Reading the interface of a minibinder, replacement by replacement

The target is a tetratricopeptide repeat protein from Bifidobacterium.

Target sequence: MRKATYKESAKFLDAYKGALKNSPDNPEVLASLGYVLLDRGQYAEAADTLDKAAANGADNPDVLFRAALARYKTKRPFQITLREAEKIIACIDSAIAMEPHPEYLFVKAELIKQLFERRFVRYRERSSDVLAQANSSGLSASDRADLESLLNG

Starting binder: MSERERIDAAIALIEALLEYFEKRYRELKRNGGRRSGPFFRRMPRQAGRRIEFLERLLEQIKRERRR

Predicted complex (target, then binder):
């Protein structure tokens, strides 16, 4: 069975289209909308919405982390330019600076590996070192498996 | 778009977001939570806080519209 979710409902789509014309300003409404768009797989829209939320004041680490993740998911890793890759990782670095969460560190390590090391480009940090930080910060095997599925799926 | 139309659109969006988060929260709580994607599986506490915030904001906006 395909995901039987709210994203098959016309009600969300109608409300979303209406909000685009009004361009909601409340940063927590924008953050909430961005989370829904991310869950629906609308990655470019999610990234733009979450960036707006942060710019309007909802700049907590989870919003920044999910904005970066949405940007990464918009296209295949080989299509992401090195300049884009640096911006994505800088956004995760902002989240880590606020809260050095093992999940943020794990995703950062994977992005360095996929966007730089697999292309034979040096990055200022090694993915293996950042991964070691994630593990020492308490990354569980269950969390790691969930994140691997998210990043590859 | 008039101010009233903007307020009505904001209300509709917040109501749709609340319905979405509440449905996802219920799915996370069920034994059959396989429909919950990894983005939401890690958010039950955050989902609750967002629901509470959106409910308070919705009531505030509706109160202001009644004026």
């Amino acid at each position: 069975m395909r995901k039987a979710t709210y994203k098959e409902s016309a009600k969300f789509l109608d409300a979303y289209k209406g909000a685009l014309k009004n361009s909601p300003d409340n940063p927590e409404v924008l953050a909430s909308l961005g989370y829904v768009l991310l869950d629906r797989g609308q990655y470019a829209e999610a990234a733009d919405t979450l960036d707006k939320a942060a710019a309007n004041g909802a700049d907590n680490p989870d919003v920044l982390f999910r904005a970066a993740l949405a940007r990464y998911k918009t296209k295949r890793p080989f299509q992401i330019t090195l300049r884009e890759a640096e911006k994505i990782i800088a956004c995760i670095d902002s989240a880590i600076a606020m809260e050095p969460h093992p999940e943020y560190l794990f995703v950062k390590a994977e992005l360095i590996k996929q966007l730089f090391e697999r292309r034979f480009v040096r990055y200022r940090e090694r993915s293996s070192d950042v991964l070691a930080q994630a593990n020492s910060s308490g990354l569980s095997a269950s969390d790691r498996a969930d994140l691997e599925s998210l990043l590859n799926g | 778009m008039s101010e009233r139309e903007r307020i009505d659109a904001a209300i509709a969006l917040i109501e749709a977001l609340l319905e979405y988060f509440e449905k996802r929260y219920r799915e996370l709580k069920r034994n059959g939570g396989r429909r919950s994607g990894p983005f939401f599986r890690r958010m039950p506490r955050q989902a609750g806080r967002r629901i509470e915030f959106l409910e308070r904001l919705l009531e505030q906006i509706k109160r202001e519209r009644r004026r």

Every structure and every effect on binding here comes from computational prediction, not measurement.

Q: The first candidate carries F53D and L54F in the binder's second helix, where Phe53 rests on target Glu28 and Leu54 grazes target Val29 and Ser32. Before ordering it, should we expect weaker binding?

A: Yes, predicted binding suffers greatly, and the starting design remains the current lead. The candidate cannot be placed reliably on the target, so the cause is unclear.

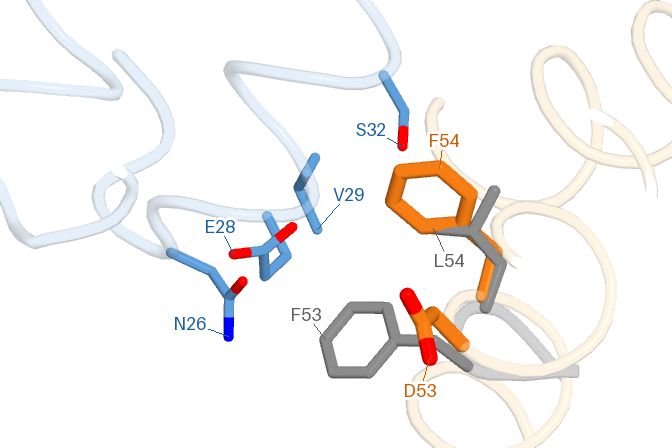
F53D and L54F, with old side chains gray, new ones orange, and target residues including Glu28, Val29 and Ser32 blue. Throughout, dashed lines are the polar contacts of just the one model drawn; a bond that most other predictions lack is treated as absent in the text.

Q: Binder Phe21 lies against target Ser32, Tyr35 and Val36, while binder Arg50 forms a salt bridge with target Glu28 and hydrogen-bonds to Ser32. How would F21R with R50Q fare?

A: Likely far worse, with no dependable bound structure. Giving up both aromatic packing and a charge pair may remove too much support.

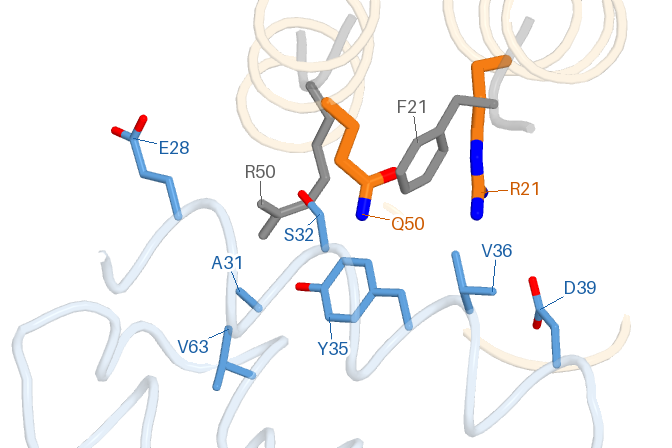
F21R and R50Q near target Glu28, Ser32, Tyr35 and Val36.

Q: Binder Tyr20 touches target Val36 and Arg40 and hydrogen-bonds to Asp39, which binder Phe40 also touches. True or false: Y20H with F40L would boost affinity.

A: False; predicted affinity goes down. Both new residues still meet Asp39, and the hydrogen bond survives, but His20 misses Arg40. The smaller side chains may cover this surface less well.

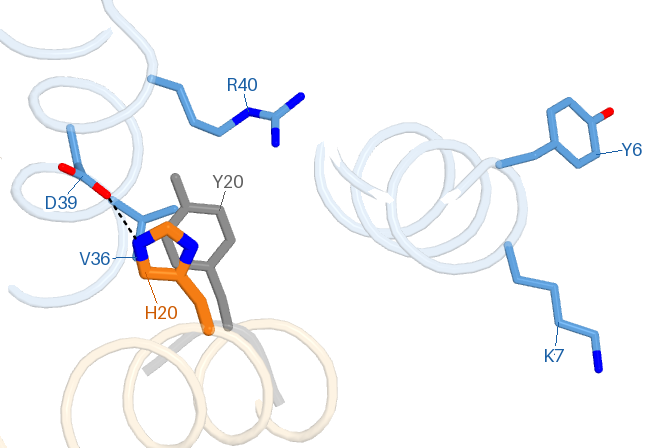
Y20H beside target Val36, Asp39 and Arg40.

Q: In the binder's loop, Phe39 nestles against target Leu38, Tyr43, Leu69 and Leu150, and Arg42 forms salt bridges with target Glu103, Asp143 and Asp146. Judge F39W with R42I: does binding drop?

A: No, predicted binding climbs sharply, making this the current lead. The binder shifts, and Trp39 adds target Asp39, Lys73 and a hydrogen bond to Leu38's backbone. Ile42 settles against target Arg66, Asp146, Leu147 and Leu150, while binder Met43 gains target Phe65, His101 and Glu103. Burying nonpolar surface seems worth more here than the lost salt bridges, though the two replacements' shares are unresolved.

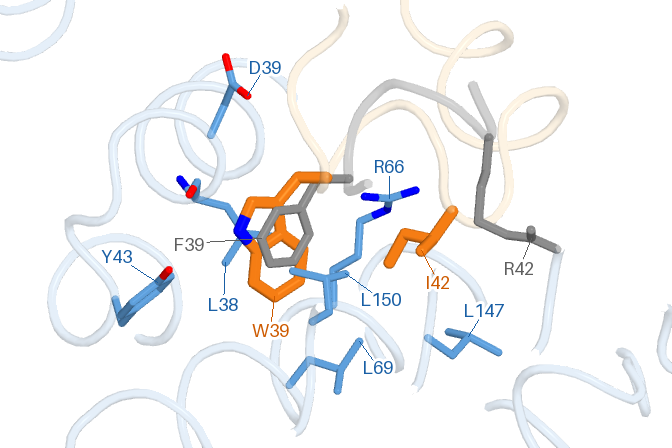
F39W and R42I among target Leu38, Tyr43, Arg66, Leu147 and Leu150.

Q: Binder Pro38, in the loop, touches target Leu150, and binder Leu57, in the second helix, skims target Asn26 and Val29. Good or bad for binding: P38G with L57E?

A: Good, the prediction says, and both join the current lead. Glu57 lies against both neighbors and hydrogen-bonds to Asn26, which leucine's side chain cannot do. Gly38 hardly meets the target but may let the loop relax. Either could supply the gain.

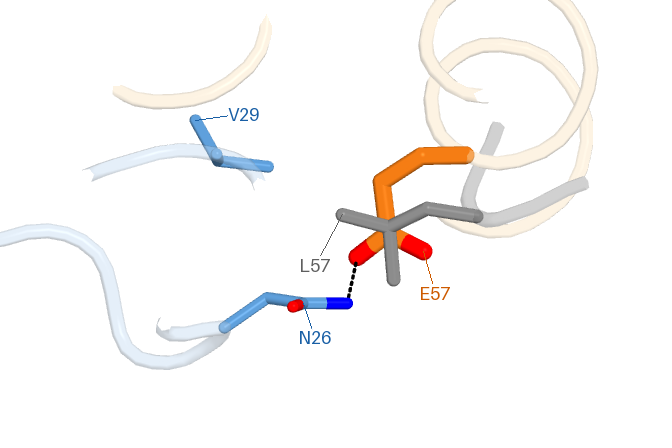
L57E beside target Asn26 and Val29.

Q: Binder Lys23 has no lasting target contact, while binder Met43 sits among target Phe65, His101, Glu103 and Tyr104. Before K23E with M43E goes on order, does it hurt binding?

A: Yes, modelled binding suffers. Glu23 only brushes target Glu8, and Glu43 loses its hold. A carboxylate probably suits this aromatic and acidic patch poorly.

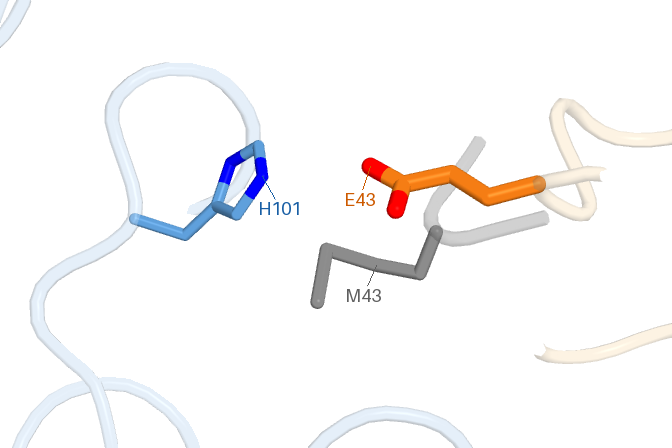
M43E near target His101.

Q: Binder Ile42 now touches target Phe65, Asp146, Leu147 and Leu150, and binder Phe53 covers target Glu28 and Val29. Were the binder to carry I42R and F53L, how would it fare?

A: Likely far worse than the current lead. Arg42 finds no stable partner, Leu53 only grazes Glu28, and binder Trp39 loses hydrogen bonds. Reduced packing at both sites is a plausible cause.

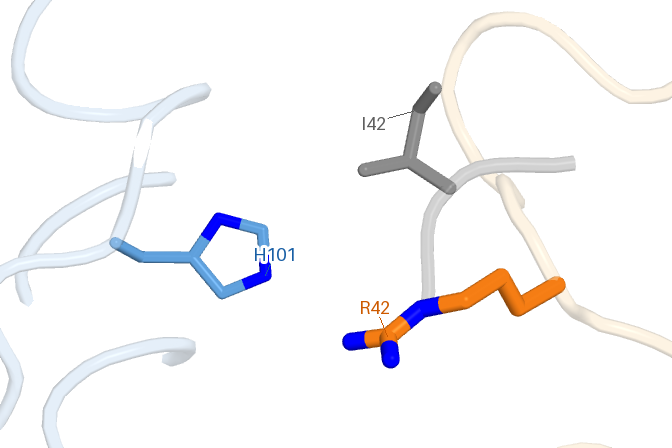
I42R near target His101.

Q: Binder Ala12 brushes target Ala15, and binder Gln46 leans on target Asp62. True or false: A12L with Q46V would raise affinity.

A: False; computed affinity falls. Leu12 adds no contact, and although Val46 gains target Tyr35, binder Ile42 and Met43 both lose target Phe65. Disturbing the loop may outweigh the addition.

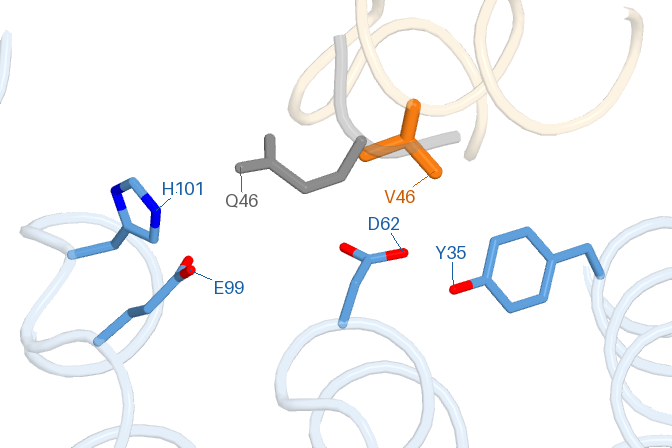
Q46V near target Tyr35 and Asp62.

Q: In the binder's first helix, Leu13 touches target Ala15, Ala19 and Pro24; in its second, Glu57 hydrogen-bonds to target Asn26. Judge L13I with E57F: does binding drop?

A: Yes, it is predicted to drop. Ile13 trades those partners for target Tyr16, and Phe57 stays in contact but loses the hydrogen bond. Either change could account for the decline.

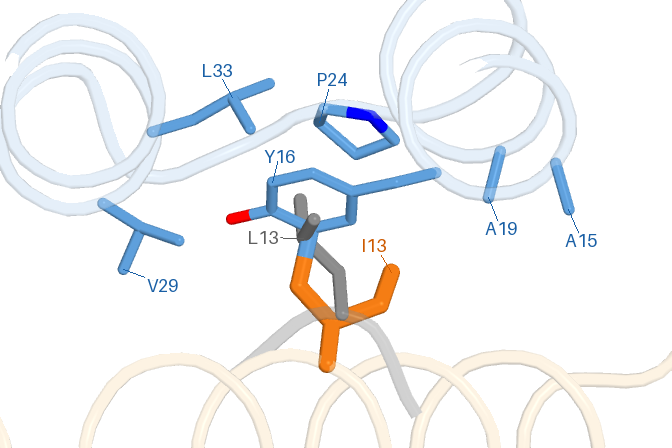
L13I among target Ala15, Tyr16, Ala19 and Pro24.

Q: Binder Ile42 occupies the patch around target Leu147 and Leu150, while binder Glu64 has no regular partner. Good or bad for binding: I42R with E64L?

A: Bad, by a large predicted margin. Arg42 regains salt bridges to target Glu103, Asp143 and Asp146, yet binder Met43 loses target Phe65 and His101. Since Leu64 also stays off the interface, the likely lesson is that charge pairs cannot replace isoleucine's nonpolar fit.

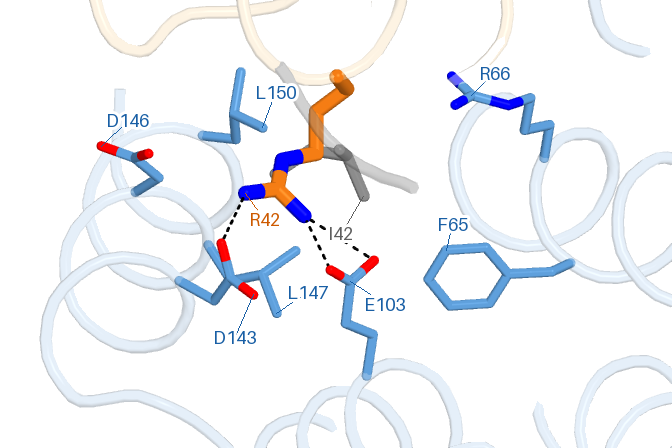
I42R among target Glu103, Asp143, Asp146, Leu147 and Leu150.

Q: Binder Ile14 touches target Val29, and binder Phe40 rests on target Asp39. Before we order I14M with F40K, would binding suffer?

A: Yes, severely, according to the prediction. Met14 keeps Val29, but Lys40 scarcely reaches Asp39 despite their opposite charges. The binder shifts and its Trp39 loses target Tyr43, suggesting that Phe40 may help position the loop.

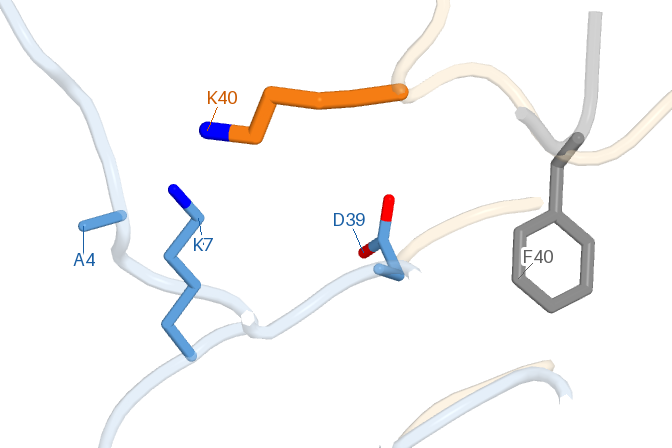
F40K with target Ala4, Lys7 and Asp39.

Q: Binder Leu17 fits against target Ser32, Leu33 and Val36, and binder Glu57 meets target Asn26 and Val29. How would L17M with E57K compare with the current lead?

A: Likely far worse. No trustworthy bound arrangement emerges, so contacts cannot tell us whether the more flexible methionine or the reversed charge is responsible.

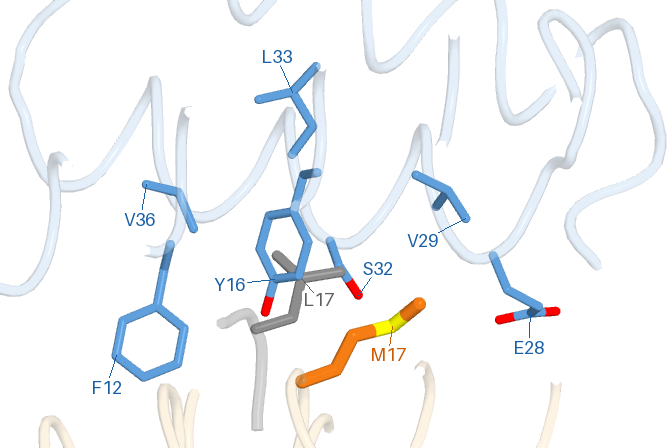
L17M near target Ser32, Leu33 and Val36.

Q: Binder Met1 touches target Asn22, and binder Phe40 touches target Asp39. True or false: M1E with F40R would improve affinity.

A: False; predicted affinity falls steeply. Glu1 disengages, and Arg40 pairs with target Asp146 as the binder moves. Binder Trp39 again loses target Tyr43, so a positive side chain at position 40 may unseat the loop.

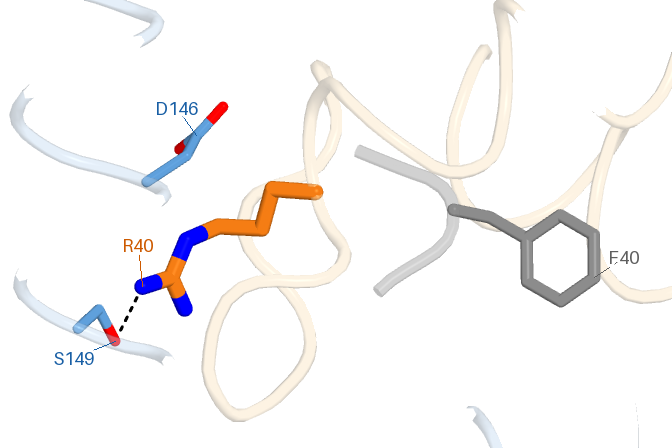
F40R with target Asp146 and Ser149.

Q: Binder Ala16 skims target Phe12 and Ala15, and binder Gln46 contacts target Asp62. Judge A16S with Q46M: does binding drop?

A: No, modelled binding holds about steady, and the current lead stays. Ser16 rests on Phe12 and Met46 keeps Asp62, while the loop loses some packing. Small gains and losses may cancel.

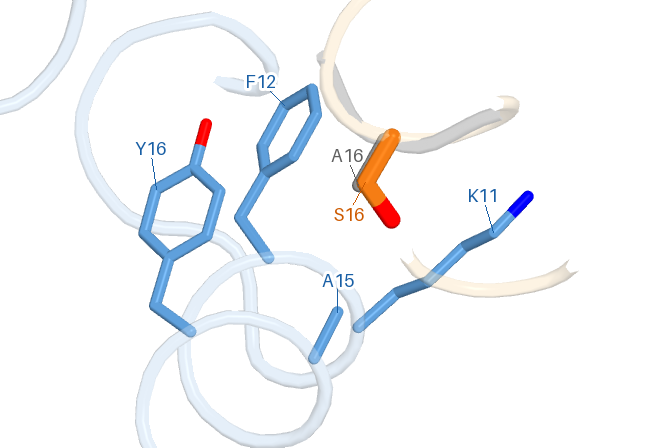
A16S beside target Phe12 and Ala15.

Q: Binder Ala16 lightly touches target Phe12 and Ala15, and binder Phe53 lies over target Glu28 and Val29. Good or bad for binding: A16G with F53E?

A: Neither, as computed, so the pair is not kept. Gly16 grazes Phe12, and Glu53 stays against Glu28 despite their like charges. That tolerance suggests charge repulsion alone does not explain the first candidate's result.

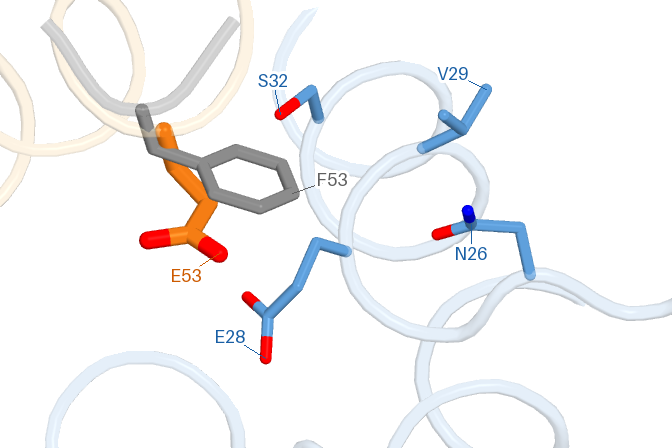
F53E beside target Glu28 and Val29.

Q: Binder Leu13 meets target Ala15, Ala19 and Pro24, and binder Met43 fills the patch around target Phe65 and His101. Before ordering L13F with M43E, should we expect harm?

A: Yes, predicted binding suffers greatly. Phe13 leaves Ala15 and spreads onto target Tyr16, Val29 and Leu33, but Glu43 again detaches and binder Leu17 loses target Val36. The larger ring may disturb the helix's fit while glutamate weakens the loop's.

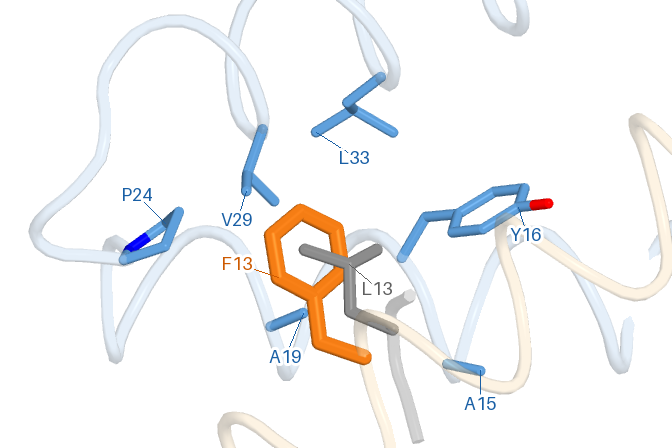
L13F among target Tyr16, Ala19, Pro24, Val29 and Leu33.

Q: Binder Met43 contacts target Phe65, His101, Glu103 and Tyr104, and binder Gln46 contacts target Asp62. Were the binder to carry M43E and Q46V, how would it fare?

A: Likely worse than the current lead. Neither new residue keeps a lasting contact, and binder Trp39 loses hydrogen bonds to target Tyr43 and Arg66. The loop appears to loosen, though either replacement could contribute.

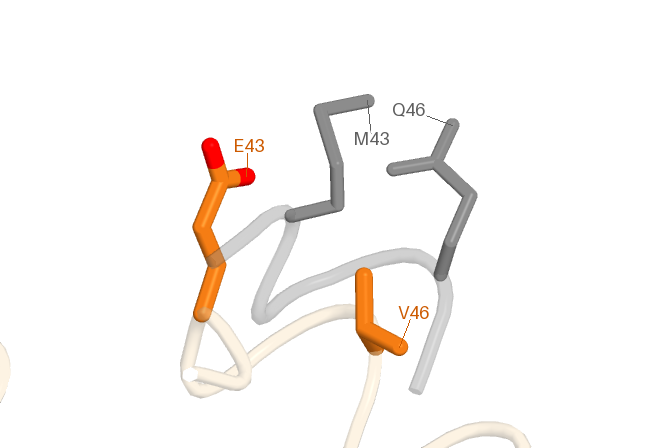
M43E and Q46V, shown on the binder alone.

The best design is the fifth candidate, which carries P38G, F39W, R42I and L57E and is predicted to bind far better than the start.

Its sequence: MSERERIDAAIALIEALLEYFEKRYRELKRNGGRRSGGWFRIMPRQAGRRIEFLERELEQIKRERRR

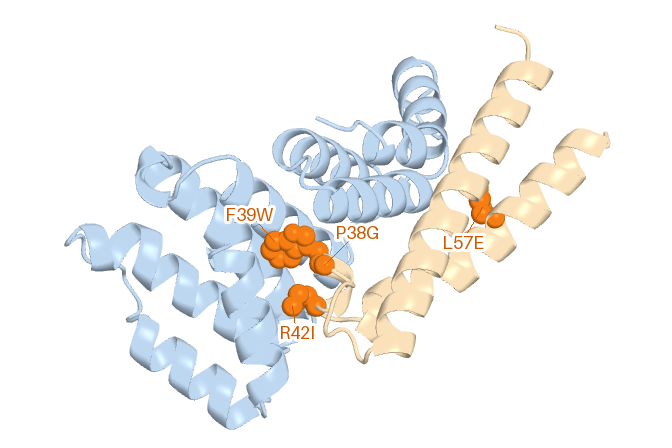
The final complex, with the target pale blue, the binder pale orange and changed side chains as orange spheres.

The predictions favor a largely hydrophobic binder loop: tryptophan at 39 against target Leu38, Tyr43 and Leu69, phenylalanine at 40 on target Asp39, isoleucine at 42 against target Leu147 and Leu150, and methionine at 43 beside target Phe65 and His101. Glycine at 38 is favored together with glutamate at 57, which hydrogen-bonds to target Asn26.

Along the binder's helices, they favor keeping nonpolar Leu13 and Leu17, aromatic Tyr20 and Phe21, and Arg50 for its salt bridge to target Glu28, although all this evidence comes from paired replacements. Binder positions 16, 46 and 53 appear to allow some variation. The predictions argue against positive residues at 40 or 42 and glutamate at 43: even beside the target's acidic residues, preserving the loop's packing looks more valuable than adding salt bridges.